The target is a phage tail assembly protein, or possibly one domain of it.

Target sequence: MNTGERIKLNFPIEYDGVPIADIALRRPTVGDHLAVQKSAGTDAEREIRLIANLAELPPAAIHQLDMKDYAQLQKVLGGFLQ

The starting binder is an antibody Fv: VH: QVQLQESGPGLVKPSETLSLTCTVSGFSLSAYIIHWVRQAPGKGLEWLGVRASGGNTKYNTPFTSRLTISVDTSKNQFSLKLSSVTAADTAVYYCARSNDGAFDHWGQGTLVTVSS VL: EIVLTQSPDFQSVTPKEKVTITCRASQSVSSRLHWYQQKPDQSPKLLIKHASTLASGIPSRFSGSGSGTDFTLTINSLEAEDAATYYCQQHLNLPLTFGQGTKLEIK

Here is the predicted structure of the unmutated complex.
Amino acid sequence: MNTGERIKLNFPIEYDGVPIADIALRRPTVGDHLAVQKSAGTDAEREIRLIANLAELPPAAIHQLDMKDYAQLQKVLGGFLQ
Amino acid sequence: QVQLQESGPGLVKPSETLSLTCTVSGFSLSAYIIHWVRQAPGKGLEWLGVRASGGNTKYNTPFTSRLTISVDTSKNQFSLKLSSVTAADTAVYYCARSNDGAFDHWGQGTLVTVSS
Amino acid sequence: EIVLTQSPDFQSVTPKEKVTITCRASQSVSSRLHWYQQKPDQSPKLLIKHASTLASGIPSRFSGSGSGTDFTLTINSLEAEDAATYYCQQHLNLPLTFGQGTKLEIK
Repeated sequence: MNTGERIKLNFPIEYDGVPIADIALRRPTVGDHLAVQKSAGTDAEREIRLIANLAELPPAAIHQLDMKDYAQLQKVLGGFLQ
Repeated sequence: QVQLQESGPGLVKPSETLSLTCTVSGFSLSAYIIHWVRQAPGKGLEWLGVRASGGNTKYNTPFTSRLTISVDTSKNQFSLKLSSVTAADTAVYYCARSNDGAFDHWGQGTLVTVSS
Repeated sequence: EIVLTQSPDFQSVTPKEKVTITCRASQSVSSRLHWYQQKPDQSPKLLIKHASTLASGIPSRFSGSGSGTDFTLTINSLEAEDAATYYCQQHLNLPLTFGQGTKLEIK
């Protein structure tokens, strides 16, 4: 249930007083997918919201990530489906 | 509406552990960053630290050895434990929600007195 | 750590006067400085965010200005209800820090 992946960031960030040097993603459920599919916005915004939910971080913190680190999160998310 | 409410014992004996809970409502705990701040009677505001729902943590330097912040997102609760308290830890303890760097909502505060 | 020094520590003022409170940072905080009002036995209340943006529900007699190291909170026509302690806070660098406070009394 709580098995997921921890991703060390190449470019650590700070959001609202929280230093973020790594992000723990839990494995997504069908419920997680359904929750973000109901939300408004672009496909990119929905993906960010999904990752934020899985990381238990505000979406605005995900917005601050370097694209290299975001790409790593996308890779991990895709890997959960393998 | 957005609300934060601190709770816990009002009196703690020296050398024991101070334990508080912040219960939030009106917003998702994982969507915002909640901080702990305290204020000794007649004194200014002191930032204690923070833990994101995702586990990322920072404590103010004087408290790194004594402070633990934990989170239970299923209960919309943050908890604070401060070990080895002394009279200097007597204060009103607040939890506060950060929004783009500013604390836009504060709990009402709970006074904790450290006394024999 | 960024030290915020407020001036004055205390001021007794008559209603309808313009009041100016300053906050000086030991190093630049850009515009990431916020102001709070705290009345006796109450929680702090956000007044100004990001140096100059008025928070929701705050009367327009309050304004903020500055950037870098020098910041000012202004109350253009003081009302009796404005008797309180005022704090600045920076959110550029950890640890987050507050000024020592400025107490205003109405005379």

The site has two parts. One is the target's stretch from Glu14 to Asp22, where Asp16 and Gly17 form a loop between strands. The other runs from Ala52 to Pro59, with Glu56 in a loop between helical segments. Antibody residues are numbered sequentially along each chain. All structures and binding changes here are computed predictions, not measurements. Each design is built on the reference, the best design so far, and compared with it.

## Design 1: light-chain Leu94

Changing light-chain Leu94 to Asn is predicted to raise affinity. In CDR-L3, leucine rests against target Glu14, Gly17 and Pro19. Asparagine gives up Pro19 but hydrogen-bonds to Glu14 and the Gly17 backbone, suggesting that this polar edge suits an amide better than a hydrocarbon. This design becomes the reference.

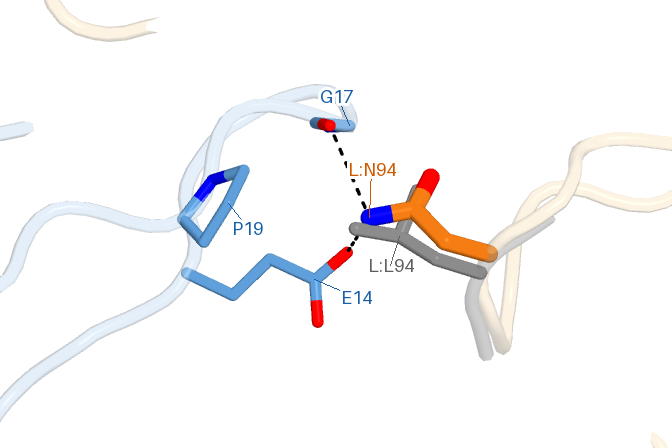
Light-chain Leu94 to Asn, with the old side chain gray, the new one orange, and target Glu14, Gly17 and Pro19 blue. The close-ups each come from a single predicted structure, whose polar contacts are dashed; a bond that most other predictions lack is treated as absent in the text.

## Design 2: heavy-chain Asn56

The heavy-chain Asn56 to Val variant is expected to bind far more weakly than the reference. This CDR-H2 asparagine contacts target Val18 and Ile20 and hydrogen-bonds to the Asp22 backbone. The variant cannot be placed reliably on the target, plausibly because valine's side chain cannot make that bond.

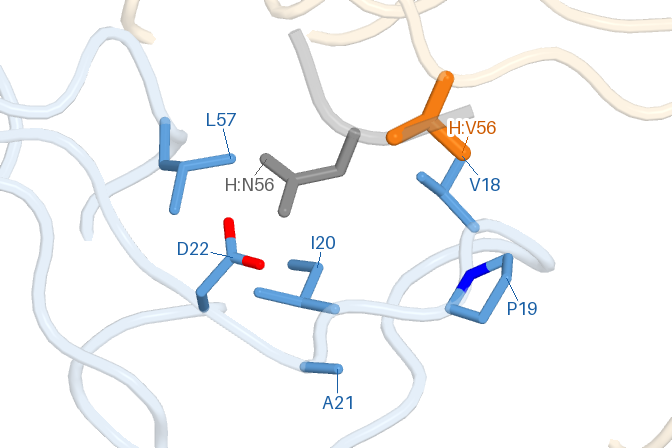
Heavy-chain Asn56 to Val, with target Val18, Ile20 and Asp22.

## Design 3: heavy-chain Val50 and Ser53

For heavy-chain Val50 to Ser with Ser53 to Arg, the prediction is sharply reduced binding. The original CDR-H2 residues touch target Val18 and Glu56, respectively. Serine offers less hydrophobic surface, and arginine may be too bulky despite its complementary charge. With two substitutions and no trustworthy complex, the cause stays open.

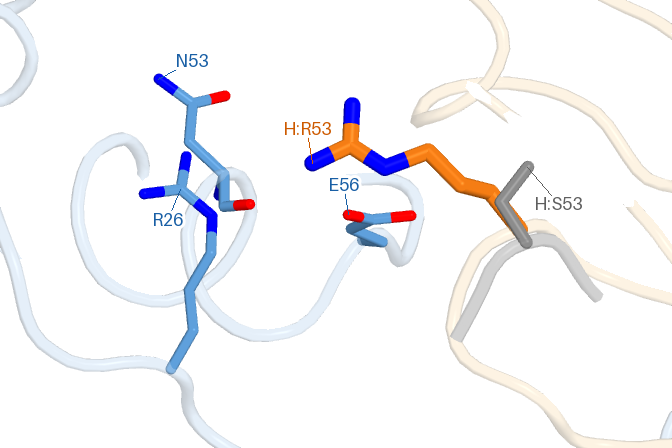
Heavy-chain Ser53 to Arg, laid onto the earlier design's pose, with target Arg26, Asn53 and Glu56.

## Design 4: heavy-chain Ala52 and Gly54

Modeling suggests that with heavy-chain Ala52 to Met and Gly54 to Met, the binder loses much of its affinity. The alanine touches target Val18, while the glycine makes a backbone-to-backbone hydrogen bond with target Glu56. No dependable structure emerges; either long side chain could crowd this close approach by CDR-H2.

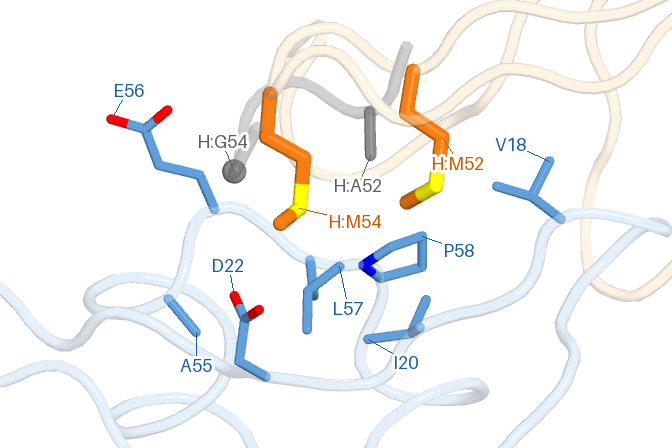
Heavy-chain Ala52 to Met and Gly54 to Met, with target Val18, Ile20 and Glu56.

## Design 5: heavy-chain Ser30

Given heavy-chain Ser30 to Val, predicted binding stays about level. Both residues lie against target Glu56 from CDR-H1, so this contact apparently does not need the hydroxyl. The reference keeps serine.

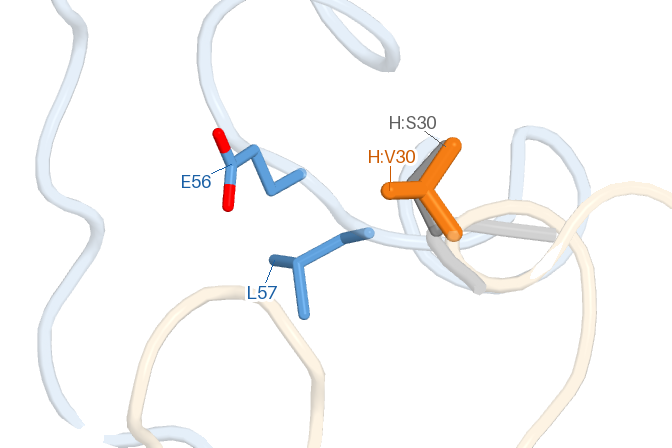
Heavy-chain Ser30 to Val, with target Glu56 and Leu57.

## Design 6: heavy-chain Asn99 and light-chain Asn94

Combining heavy-chain Asn99 to Leu with light-chain Asn94 to Leu is predicted to cost a great deal of affinity. Asn99, in CDR-H3, only grazes target Asp16, whereas Asn94 hydrogen-bonds to target Glu14 and Gly17. The variant's placement is uncertain. Undoing design 1 probably contributes, but the share due to Leu99 is unknown.

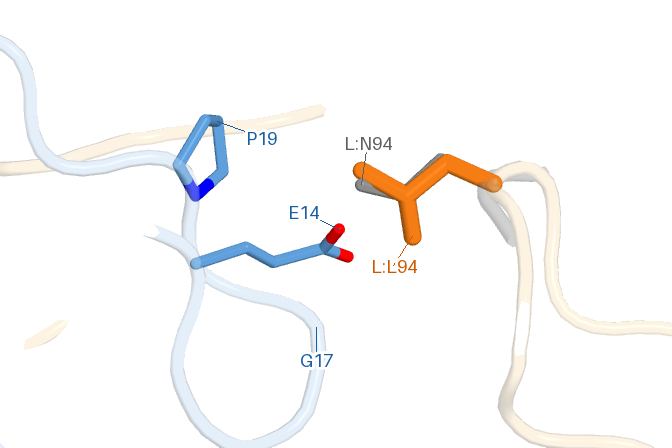
Light-chain Asn94 to Leu, with target Glu14, Gly17 and Pro19.

## Design 7: heavy-chain Ser53

With heavy-chain Ser53 to Asn, much weaker binding is expected. Serine sits against target Glu56, and the variant yields no convincing complex. Asparagine is also polar and only modestly larger, which suggests a tight limit on size or shape here.

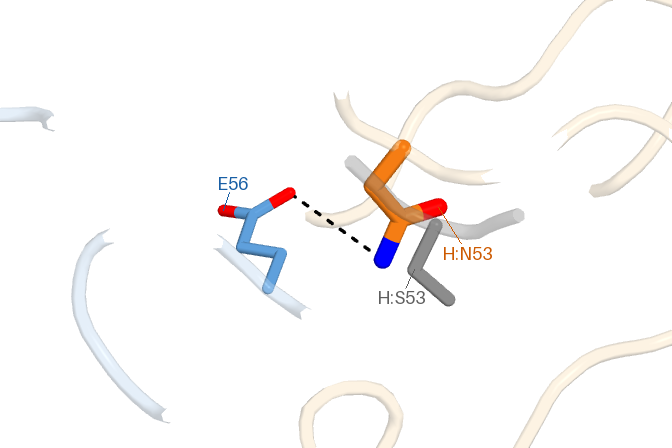
Heavy-chain Ser53 to Asn, with target Glu56.

## Design 8: light-chain Leu96

For light-chain Leu96 to Trp, the prediction is enhanced binding. This CDR-L3 leucine makes no lasting contact, but tryptophan reaches target Asp16 and Gly17. Its broad ring probably fills space beside the loop, where glycine leaves the backbone accessible. Trp96 joins Asn94 in the reference.

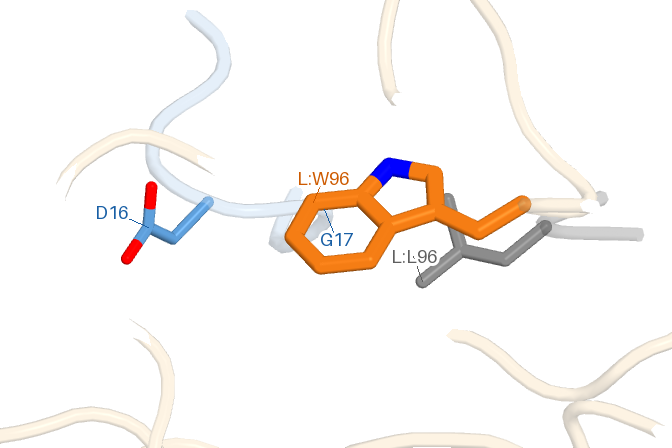
Light-chain Leu96 to Trp, with target Asp16 and Gly17.

## Design 9: heavy-chain Ala31 and Ile34

Modeling suggests that with heavy-chain Ala31 to Leu and Ile34 to Leu, the binder gains affinity. In CDR-H1, Ala31 only brushes target Pro58 and Pro59, while Leu31 settles against target Ala52. Position 34 makes no consistent contact either way. Elsewhere, the heavy-chain Asn99 backbone gains a hydrogen bond to target Asp16, while two bonds disappear: heavy-chain His35 to the Asp16 backbone, and light-chain Asn94 to target Glu14.

The new hydrophobic contact is a plausible explanation, but neither substitution is tested alone. Both enter the reference.

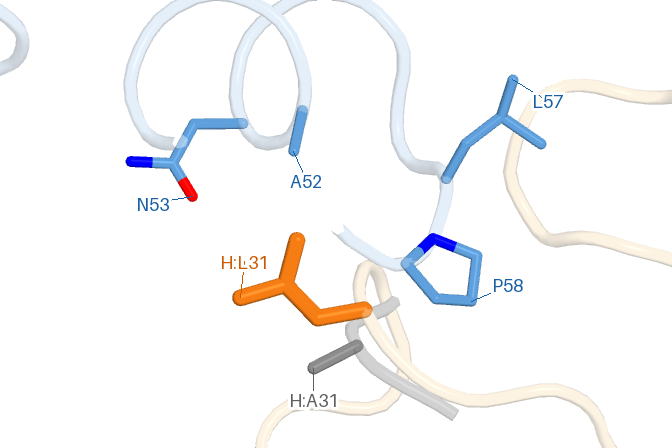
Heavy-chain Ala31 to Leu, with target Ala52, Asn53, Leu57 and Pro58.

## Design 10: heavy-chain Thr57 and Asn99

Given heavy-chain Thr57 to Val and Asn99 to Tyr, computed binding holds roughly steady. Position 57, in CDR-H2, skims target Val18 and Pro19 either way. Tyr99 loses the backbone bond to target Asp16 and only grazes it and Tyr15. Heavy-chain Val50 gains contact with target Gly17, while heavy-chain Ser98 loses its packing against Asp16. These shifts may offset one another, and the reference stands.

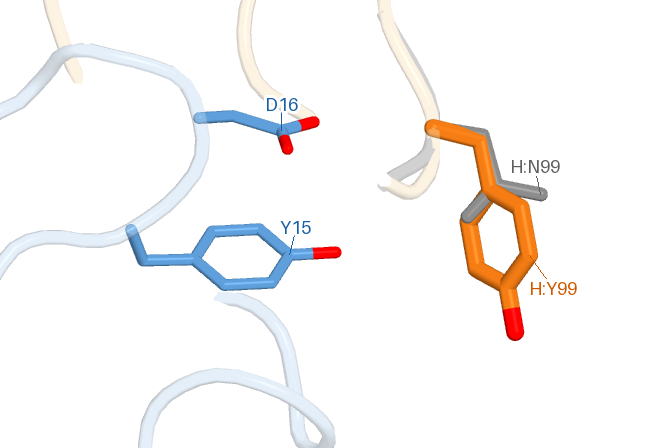
Heavy-chain Asn99 to Tyr, with target Tyr15 and Asp16.

## Design 11: heavy-chain Ser53

The heavy-chain Ser53 to His variant is predicted to lose affinity heavily. Histidine presses against target Glu56, which serine now only brushes. However, the heavy chain loses the Gly54 bond to Glu56, the Leu31 contact with target Ala52, and the Asn56 contact with target Ile20. Its new interactions, from His35, Val50 and Asn56 to target Asp16, Gly17 and Pro19 respectively, apparently fail to compensate. The ring may push CDR-H2 out of position.

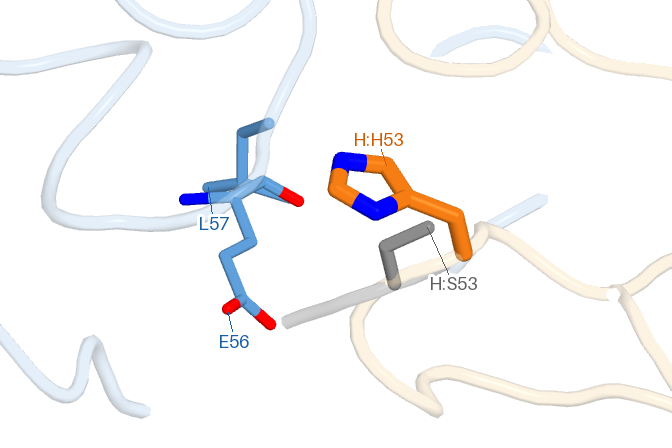
Heavy-chain Ser53 to His, with target Glu56 and Leu57.

## Design 12: light-chain Leu92

The light-chain Leu92 to Lys variant is expected to bind on par with the reference. Neither residue engages the target from this CDR-L3 position, which likely explains why the added charge matters little. Leucine stays.

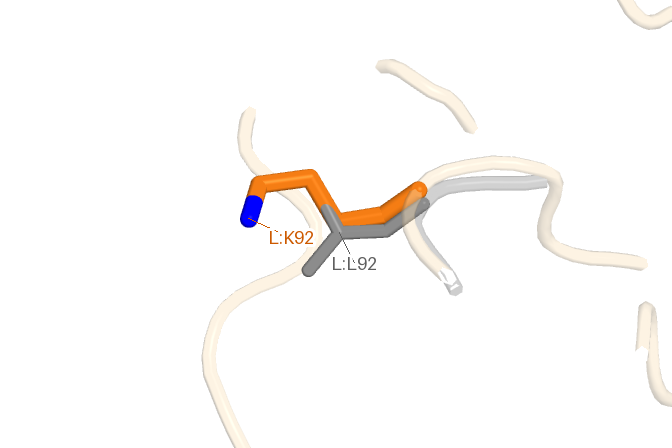
Light-chain Leu92 to Lys, with no target residue near enough to draw.

## Design 13: light-chain His91

For light-chain His91 to Asn, the prediction is essentially unchanged binding. This CDR-L3 histidine contacts target Asp16 and Gly17 in the starting design, but has no stable contact in the current reference. Asparagine makes none either, so little seems at stake, and histidine is retained.

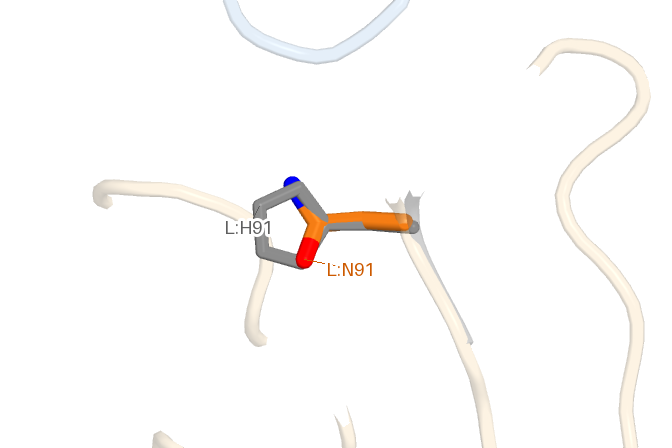
Light-chain His91 to Asn, with no target residue near enough to draw.

## Design 14: heavy-chain Ser53

Modeling suggests that heavy-chain Ser53 to Asn, now on the updated reference, causes a large loss of affinity. Both residues make only glancing contact with target Glu56, but the same Gly54, Leu31 and Asn56 interactions vanish from the heavy chain as with histidine. Gains appear around target Glu14, Tyr15 and Gly17, evidently without making up for them. The shared pattern suggests that a larger residue here disturbs its neighbours.

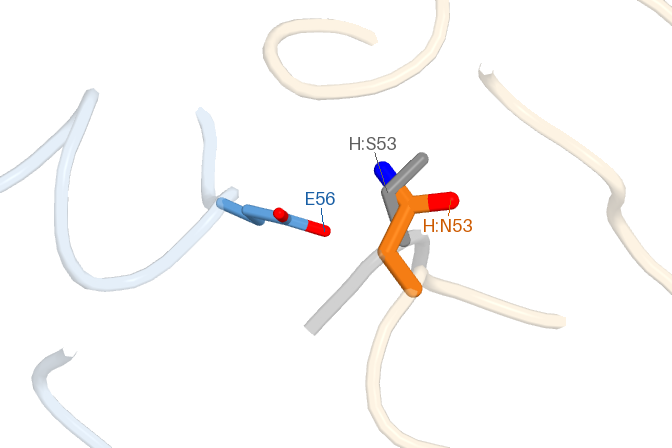
Heavy-chain Ser53 to Asn, with target Glu56.

## Design 15: heavy-chain Ser30

Given heavy-chain Ser30 to Tyr, predicted binding drops. Serine now touches target Glu56 and shares a backbone hydrogen bond with target Leu57. Tyrosine adds contact with target Asn53 but loses that bond. In the heavy chain, Leu31 trades target Ala52 for Pro59 and Ser53 meets Glu56 more fully, while the Ser98 packing and Asn99 bond to target Asp16 are lost. The bulky ring probably shifts how CDR-H1 sits.

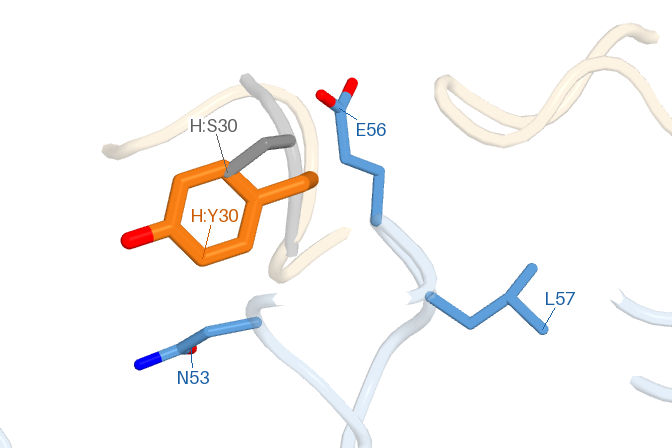
Heavy-chain Ser30 to Tyr, with target Asn53, Glu56 and Leu57.

## Design 16: heavy-chain Ser53 and Asp100

Pairing heavy-chain Ser53 to Asn with Asp100 to Ser is predicted to lower affinity steeply. Asp100, in CDR-H3, bonds to target Asp16 through its backbone but also brings a negative charge close to it. Serine could ease that repulsion, yet no reliable complex results. Because the position 53 substitution fares badly alone, the effect of Ser100 cannot be read.

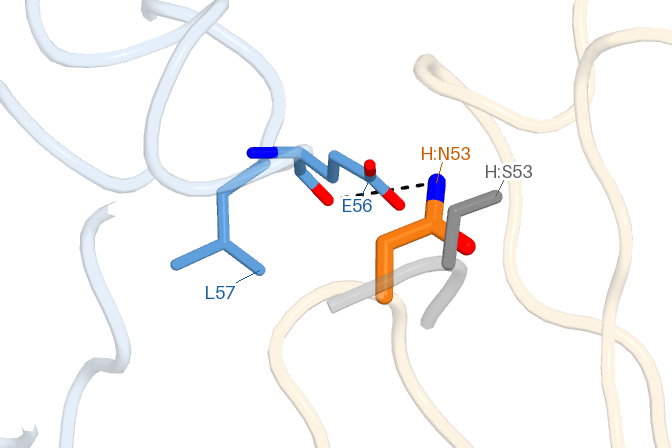
Heavy-chain Ser53 to Asn, with target Glu56 and Leu57.

## Design 17: heavy-chain Ser30

The heavy-chain Ser30 to Met variant is expected to bind more weakly than the reference. Like tyrosine, methionine contacts target Asn53 and Glu56 but loses the Leu57 backbone bond. Heavy-chain Leu31 again leaves target Ala52, and heavy-chain Asn99 loses its bond to target Asp16. Since valine is tolerated on an earlier reference, length is the likelier problem than hydrophobicity.

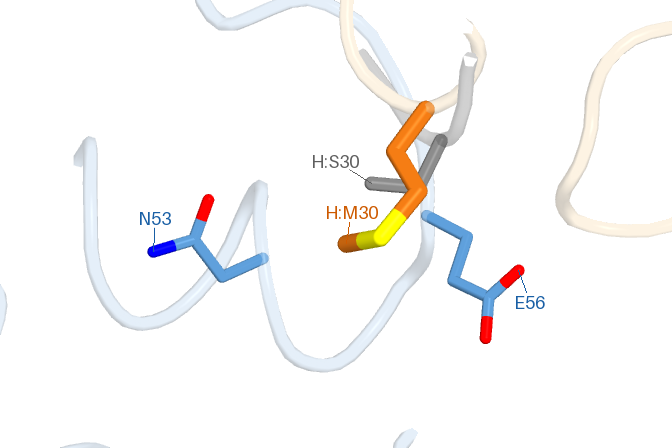
Heavy-chain Ser30 to Met, with target Asn53 and Glu56.

## Design 18: heavy-chain Gly101

Given heavy-chain Gly101 to Leu, computed binding falls sharply. The glycine backbone hydrogen-bonds to target Asp16, and the variant has no well-defined placement. A side chain here may obstruct Asp16 or prevent CDR-H3 from adopting the shape that holds it.

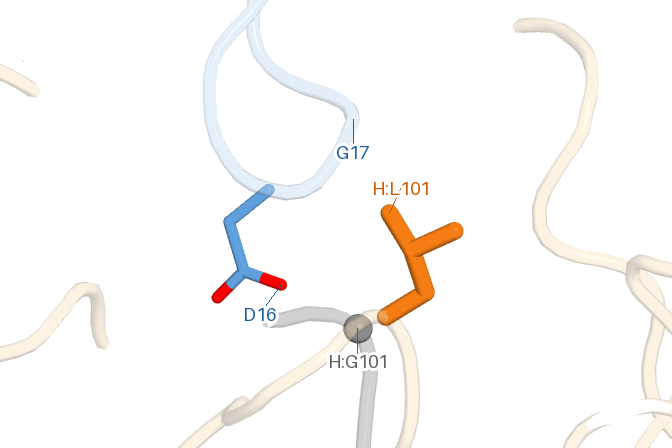
Heavy-chain Gly101 to Leu, with target Asp16 and Gly17.

## What the target favors

The best overall is design 9, which carries light-chain Asn94 and Trp96 and heavy-chain Leu31 and Leu34. It is predicted to bind far better than the start, with a confidently modelled interface.

Final sequence: VH: QVQLQESGPGLVKPSETLSLTCTVSGFSLSLYILHWVRQAPGKGLEWLGVRASGGNTKYNTPFTSRLTISVDTSKNQFSLKLSSVTAADTAVYYCARSNDGAFDHWGQGTLVTVSS VL: EIVLTQSPDFQSVTPKEKVTITCRASQSVSSRLHWYQQKPDQSPKLLIKHASTLASGIPSRFSGSGSGTDFTLTINSLEAEDAATYYCQQHLNNPWTFGQGTKLEIK

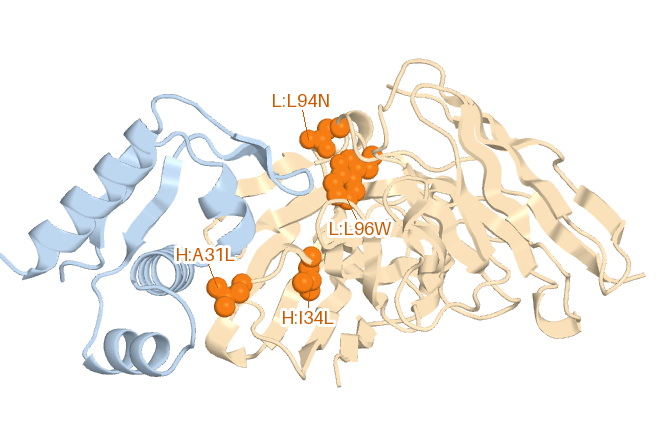
The final complex, with the target pale blue, the binder pale orange, and side chains that differ from the start as orange spheres.

Around target Asp16 and Gly17, the predictions favor a cluster of hydrogen bonds from heavy-chain Ser98 and the backbone of positions 99 to 101, with glycine kept at 101. The light chain does best with a polar amide at 94 and a large aromatic ring at 96, while its positions 91 and 92 tolerate the substitutions tried.

Along target Val18 to Asp22, they favor keeping heavy-chain Asn56 for both packing and hydrogen bonding. Heavy-chain Ile33, Val50 and Lys58 supply further packing, though none is varied alone. Near target Ala52 to Leu57, the favored heavy chain has leucine at 31, tested only alongside Leu34, and small residues at 30 and 53. Its Ala52 and Gly54 are also best left small, judging from their joint replacement.

Above all, the predictions argue against adding bulk where the two backbones meet. A larger side chain seems to help where it reaches unused surface, and to hurt where it displaces a backbone hydrogen bond to target Glu56 or Leu57.